Side-chain substitutions in a minibinder against a Streptomyces DinB family protein

The site on this Streptomyces DinB family protein posed a problem of mixed chemistry. Aromatic rings and histidines lay among acidic and basic side chains, so a binder had to cover nonpolar surface while accommodating charges of both signs. The starting design was a helical minibinder of 93 residues. All structures and binding effects described here were computed, and none should be taken as an experimental finding.

Target sequence: MTEHPHENPARAVTGMVDHVLALAATWTRWDGRPFESDDRVYTPHKAIRRVADHLVDHLAELEARLAGEEPQADHWHASASTTEADLAPFTQQDLDEARSRLTRLARIWANRLEALSDDQLDASPGEGWSFRELARHLEGSTYYADAVGELS

Starting binder sequence: SEVRELAREFQASRDARRMEGLARRMAKLVRAEADRLDDPLSDQALLLLLIAQALSFLAHRIDKERKAGEVNYEELREGIRYVERALRRYARL

Each mutant was made from the baseline, the best design up to that point, and compared with it. Substitutions always refer to the binder.

The first mutant changed glutamate 75 to glutamine and arginine 89 to glutamine, and predicted affinity fell sharply. In the fourth helix, Glu75 had hydrogen-bonded to target His6 and paired with target Arg136, while Arg89 had paired with target Glu127. Neutral amides cannot form salt bridges, but the mutant had no reliable modelled pose in which to examine the loss.

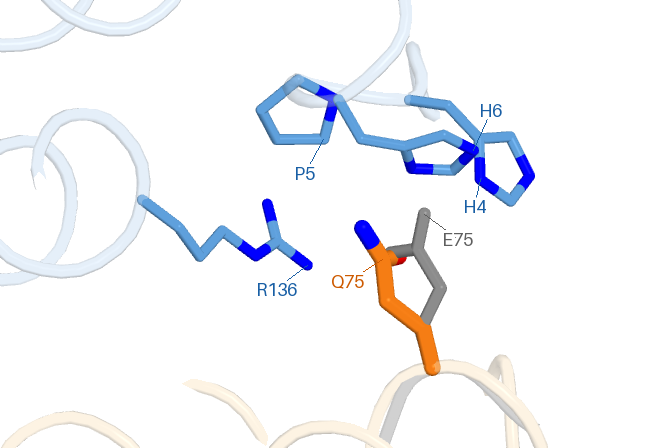
Glutamate 75 to glutamine, overlaid on the baseline pose near target His6 and Arg136, with the old side chain gray, the new one orange and target residues blue. Dashes in these pictures mark polar contacts in a single prediction; a bond that most other predictions lack is treated as absent in the text.

Changing arginine 24 to tyrosine and phenylalanine 57 to alanine was expected to reduce affinity greatly. Arg24, in the second helix, had formed a salt bridge with target Asp38. Phe57, in the third, had rested against target His54, His137, Gly140, Ser141, Tyr143 and Tyr144. No dependable pose emerged, plausibly because a methyl group could not fill the ring's place, although the lost charge may also have mattered.

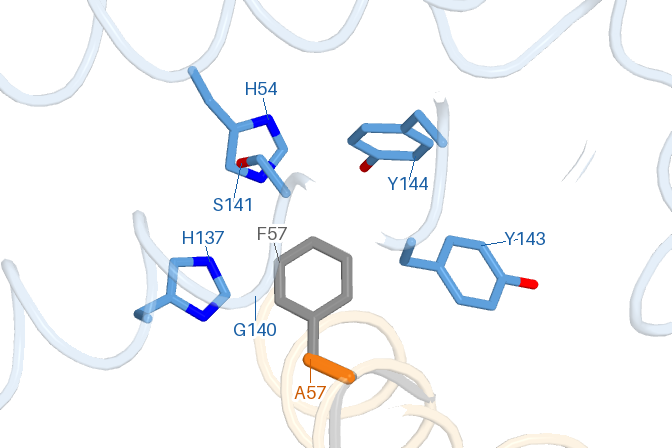
Phenylalanine 57 to alanine, overlaid on the baseline pose among target His54, His137, Tyr143 and Tyr144.

With leucine 46 to alanine and glutamine 53 to glutamate, the binder was far less likely to bind, by the model. Leu46 had only grazed the target around His75, whereas Gln53 had hydrogen-bonded to target Tyr144. Glutamate keeps glutamine's shape but adds a charge that is costly to bury, a possible explanation that the uncertain pose left untested.

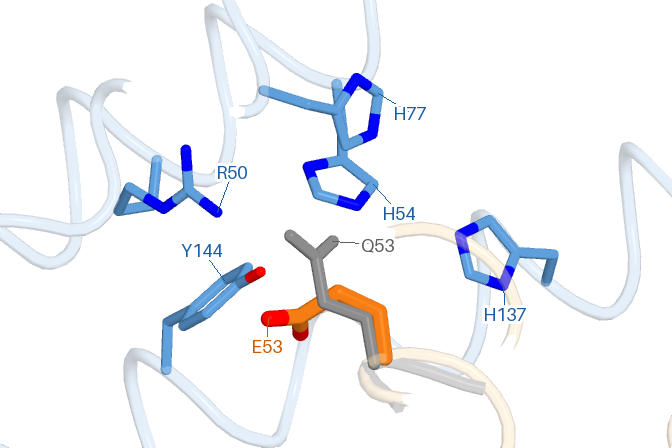
Glutamine 53 to glutamate, overlaid on the baseline pose near target His54 and Tyr144.

A mutant carrying alanine 54 to tryptophan and arginine 61 to tryptophan was far inferior by the score. Binder Ala54 had lain against target Trp129, and Arg61 against target Arg136 despite their like charges. The model could not place this mutant with confidence, perhaps because the indole rings were too bulky.

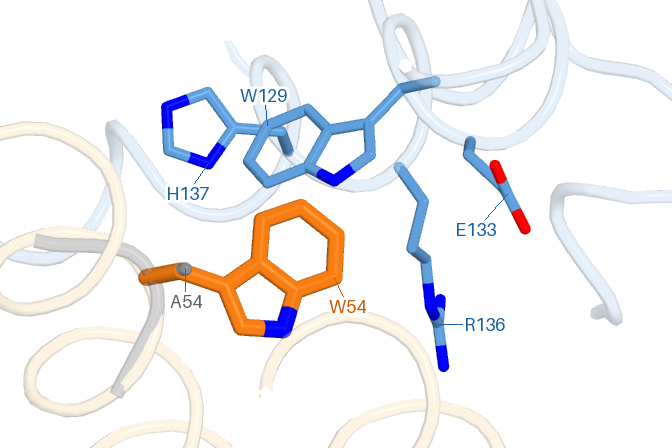
Alanine 54 to tryptophan, overlaid on the baseline pose beside target Trp129 and His137.

Arginine 24 to histidine, glutamine 53 to methionine, alanine 54 to methionine and glutamate 75 to aspartate together made predicted affinity much lower. The original residues had engaged target Asp38, Tyr144, Trp129 and Arg136, respectively. With charge, hydrogen bonding, bulk and reach all altered, and no credible pose, the cause could not be assigned.

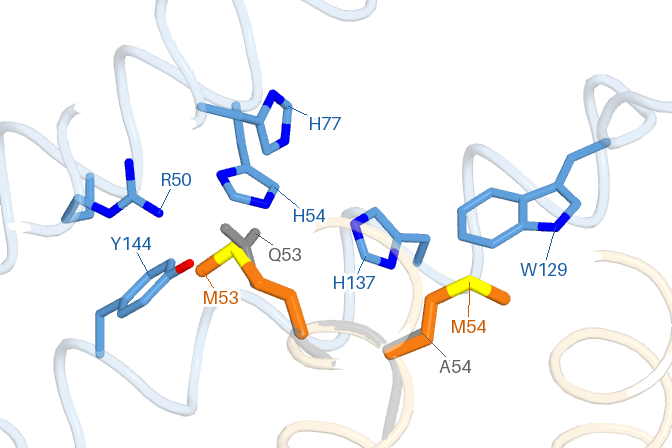
Glutamine 53 to methionine and alanine 54 to methionine, overlaid on the baseline pose near target Trp129 and Tyr144.

Predicted affinity also fell steeply with alanine 54 to glutamine and arginine 85 to serine. Serine could not reproduce the salt bridge from Arg85 to target Glu133, and the pose was again uncertain. Every enlargement of Ala54 had now fared badly, suggesting little room beside target Trp129, though none was tested alone.

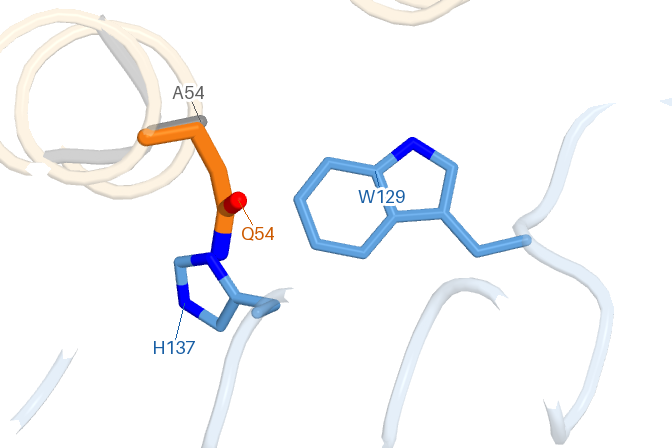
Alanine 54 to glutamine, overlaid on the baseline pose beside target Trp129 and His137.

Changing alanine 34 to methionine and leucine 49 to asparagine was expected to enhance affinity. Ala34 had lacked a steady contact, and Met34 just reached target Arg40. Leu49 had brushed target His77 and Ala78, while Asn49 brushed Arg40, Ser79 and Ala80. Binder Pro40 gained contact with target His77, and binder Lys28 lost its salt bridge to target Asp39. These peripheral changes did not clearly explain the gain. This mutant became the baseline.

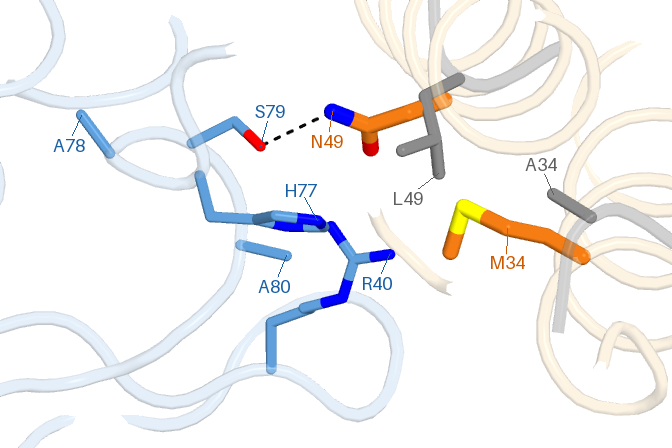
Leucine 49 to asparagine and alanine 34 to methionine, near target Arg40, Ser79 and Ala80.

The next mutant combined leucine 46 to methionine, alanine 86 to isoleucine, arginine 88 to glutamine and arginine 89 to leucine, and was much less likely to bind, by the model. Leu46 had been touching target His75, and Ala86 had no steady partner. Arg89 and, marginally, Arg88 had met target Glu127. Removing positive charge near that carboxylate may have hurt, but no trustworthy pose was obtained.

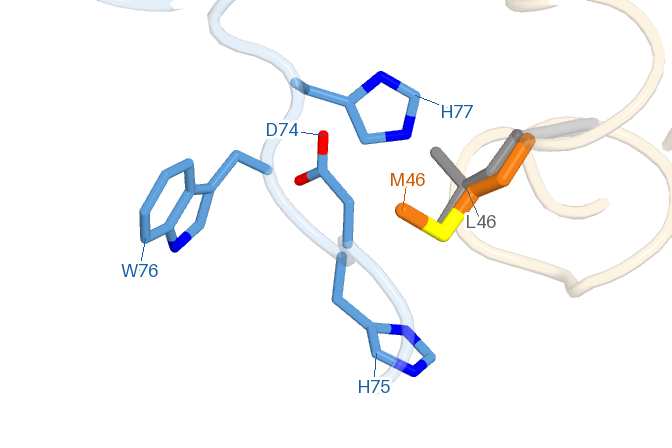
Leucine 46 to methionine, overlaid on the baseline pose near target Asp74, His75 and His77.

For arginine 85 to lysine with arginine 89 to isoleucine, predicted affinity was far lower. Arg85 had bonded to both Glu133 and the Gly128 backbone of the target, a span that suits a guanidinium group better than lysine's single amine. Isoleucine again left target Glu127 without Arg89. Either substitution could explain the absence of a reliable pose.

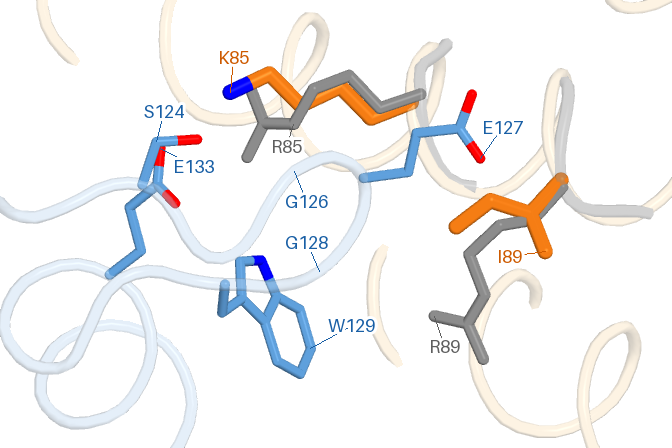
Arginine 85 to lysine and arginine 89 to isoleucine, overlaid on the baseline pose near target Glu127, Gly128 and Glu133.

Serine 56 to isoleucine with phenylalanine 57 to leucine was far inferior by the score. Ser56 had sat against target Tyr143, next to the broad contact made by Phe57. The binder shifted to another pose, where neither new residue touched the target steadily. Branched aliphatic groups apparently fitted this aromatic patch poorly.

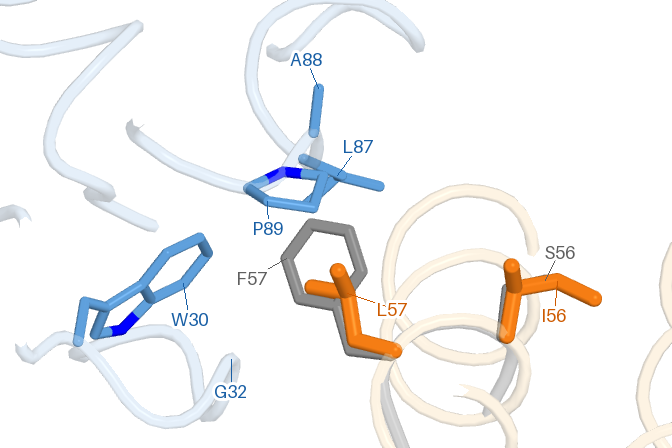
Phenylalanine 57 to leucine and serine 56 to isoleucine, with the baseline binder overlaid on the new pose near target Trp30, Leu87 and Pro89.

When phenylalanine 57 to leucine was paired instead with glutamate 75 to glutamine, predicted affinity fell, though less severely. Leu57 kept target His137, Gly140 and Tyr143 but lost His54, Ser141 and Tyr144. Gln75 touched target Arg136 without the former salt bridge or the hydrogen bond to His6. New hydrogen bonds from binder His60 to target Thr142 and the Tyr143 backbone evidently did not compensate. Since leucine could stay in the site here, Ile56 probably contributed to the preceding displacement.

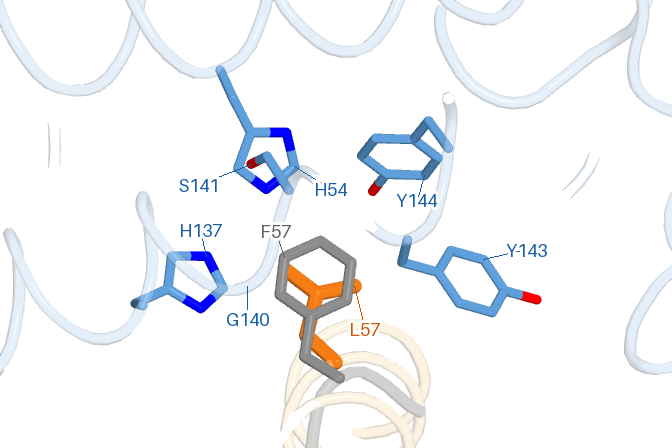
Phenylalanine 57 to leucine, among target His54, His137, Gly140, Tyr143 and Tyr144.

Leucine 41 to phenylalanine and phenylalanine 57 to valine were together expected to reduce affinity greatly. In a binder loop, Phe41 still touched target His77 but lacked the backbone hydrogen bond that Leu41 had made to His75. Val57 reached only target Gly140, and binder Leu50 lost contact with target Trp129. The dwindling contacts from phenylalanine to leucine to valine suggested that this hollow needed a large, flat side chain.

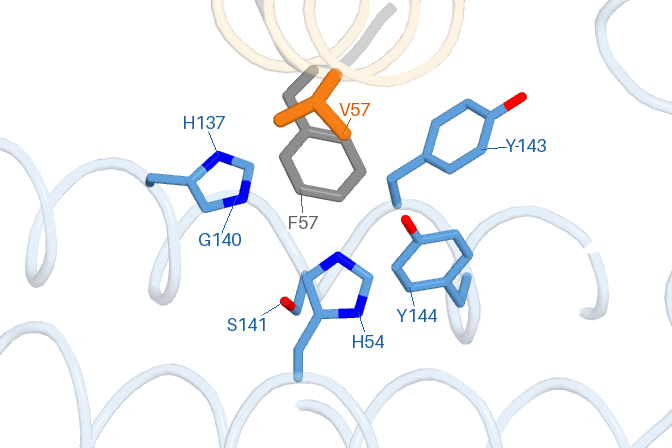
Phenylalanine 57 to valine, among target His54, Gly140, Tyr143 and Tyr144.

Predicted affinity rose with leucine 46 to valine and tyrosine 82 to histidine. Val46 extended its predecessor's contact with target His75 to Asp74 and His77. Tyr82 had lain against target Gly128 and Trp129. His82 kept the Trp129 contact, added a backbone hydrogen bond with that residue, and hydrogen-bonded to target Glu133, so a compact polar ring seemed suited to this spot. Binder Asp43 also gained a hydrogen bond to target His75, while Gln53 lost its bond to Tyr144. Both substitutions were carried into the new baseline.

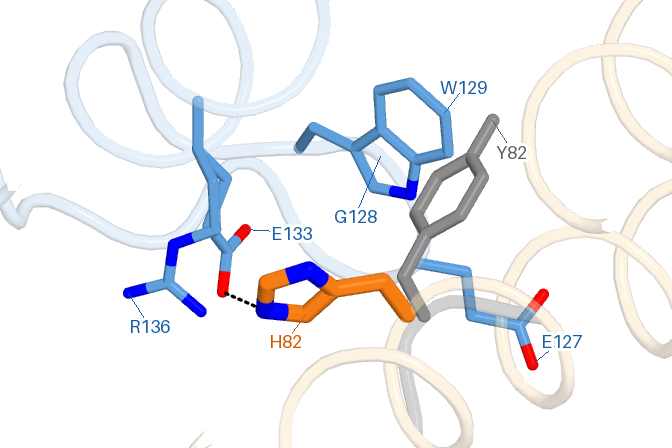
Tyrosine 82 to histidine, beside target Gly128, Trp129 and Glu133.

Arginine 31 to lysine with glutamine 53 to tyrosine left the binder far less likely to bind, by the model. Arg31 had hydrogen-bonded to the target's Asp38 backbone while lying against Arg40, and Gln53 had by then bonded to target His54. A rigid phenol may have crowded the space that held the amide, but the pose was too uncertain to tell.

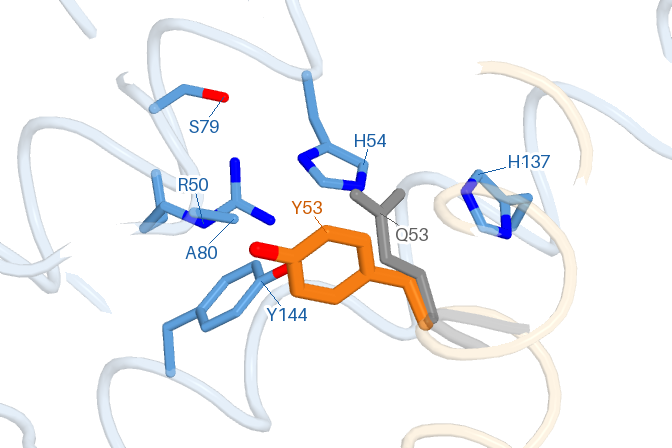
Glutamine 53 to tyrosine, overlaid on the baseline pose near target Arg50, His54 and Tyr144.

With leucine 50 to phenylalanine and glutamine 53 to valine, predicted affinity was much lower. The original residues had met target Trp129 and His54. The binder moved, placing Phe50 on target Leu59 and Ala60 and Val53 on target Leu105, and the salt bridge from binder Lys64 to target Asp146 disappeared. The more hydrophobic face may have matched the original site less specifically.

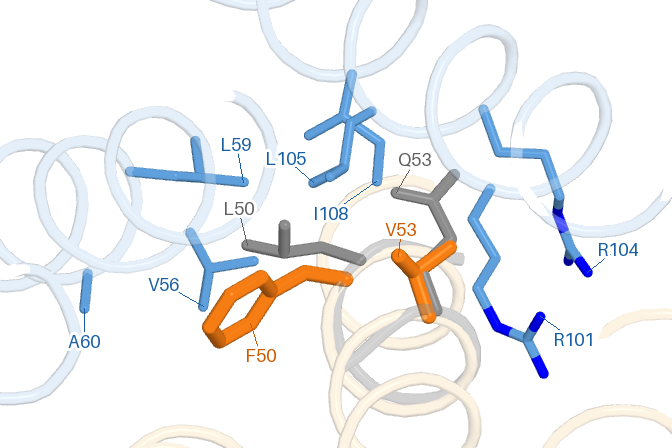
Glutamine 53 to valine and leucine 50 to phenylalanine, with the baseline binder overlaid on the new pose near target Leu59, Ala60 and Leu105.

A mutant combining arginine 31 to tryptophan, serine 56 to alanine, glutamate 75 to arginine and leucine 76 to histidine was superior by the score. Trp31 lay against target Arg40 without the former charge repulsion, and binder Asp35 gained a salt bridge to that arginine. Ala56 preserved the contact with target Tyr143. Glu75 had bonded to target His6 but sat near the like-charged Glu7, with which Arg75 now formed a salt bridge, at the price of approaching target Arg136. His76, replacing a leucine with no steady contact, grazed Arg136. Better charge matching probably outweighed several lost hydrogen bonds, although no substitution could be credited alone. All four were kept.

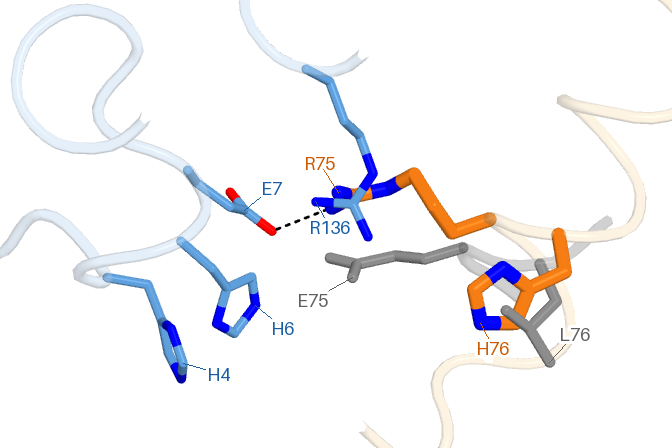
Glutamate 75 to arginine and leucine 76 to histidine, near target His6, Glu7 and Arg136.

This design was the best overall, with a confidently modelled interface and far higher predicted affinity than the start. It carried the new residues Trp31, Met34, Val46, Asn49, Ala56, Arg75, His76 and His82.

Final binder sequence: SEVRELAREFQASRDARRMEGLARRMAKLVWAEMDRLDDPLSDQAVLLNLIAQALAFLAHRIDKERKAGEVNYERHREGIRHVERALRRYARL

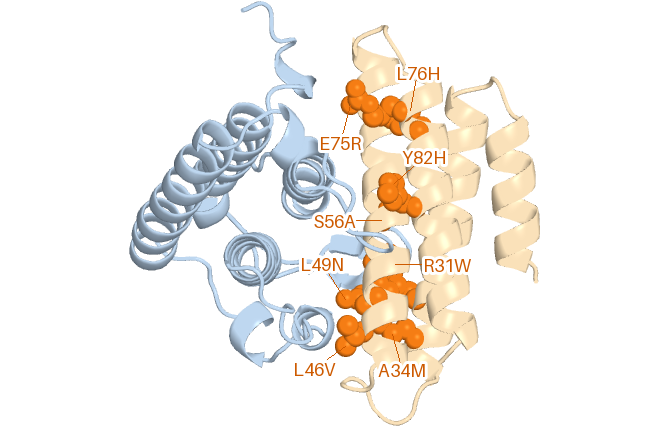
The final complex, with the target pale blue, the binder pale orange and side chains that differ from the start as orange spheres.

For this target, the predictions favored an interface centered on the binder's third helix. Phe57 filled the hollow bounded by target His54, His137, Tyr143 and Tyr144, with Gln53 hydrogen-bonding alongside. Small side chains at binder positions 54 and 56 fitted against target Trp129 and Tyr143, and Leu50 and the polar ring of His82 also covered Trp129.

Around this core, the predictions favored complementary partners: binder Arg24 for target Asp38, Trp31 and Asp35 for target Arg40, His60 and Lys64 for target Asp146, Glu65 for target Arg136, Arg75 for target Glu7, and Arg89 and Arg92 for target Glu127. With the caution that substitutions were always tested in groups, they argued against shrinking Phe57, enlarging positions 54 or 56, and replacing Gln53, Arg85 or Arg89.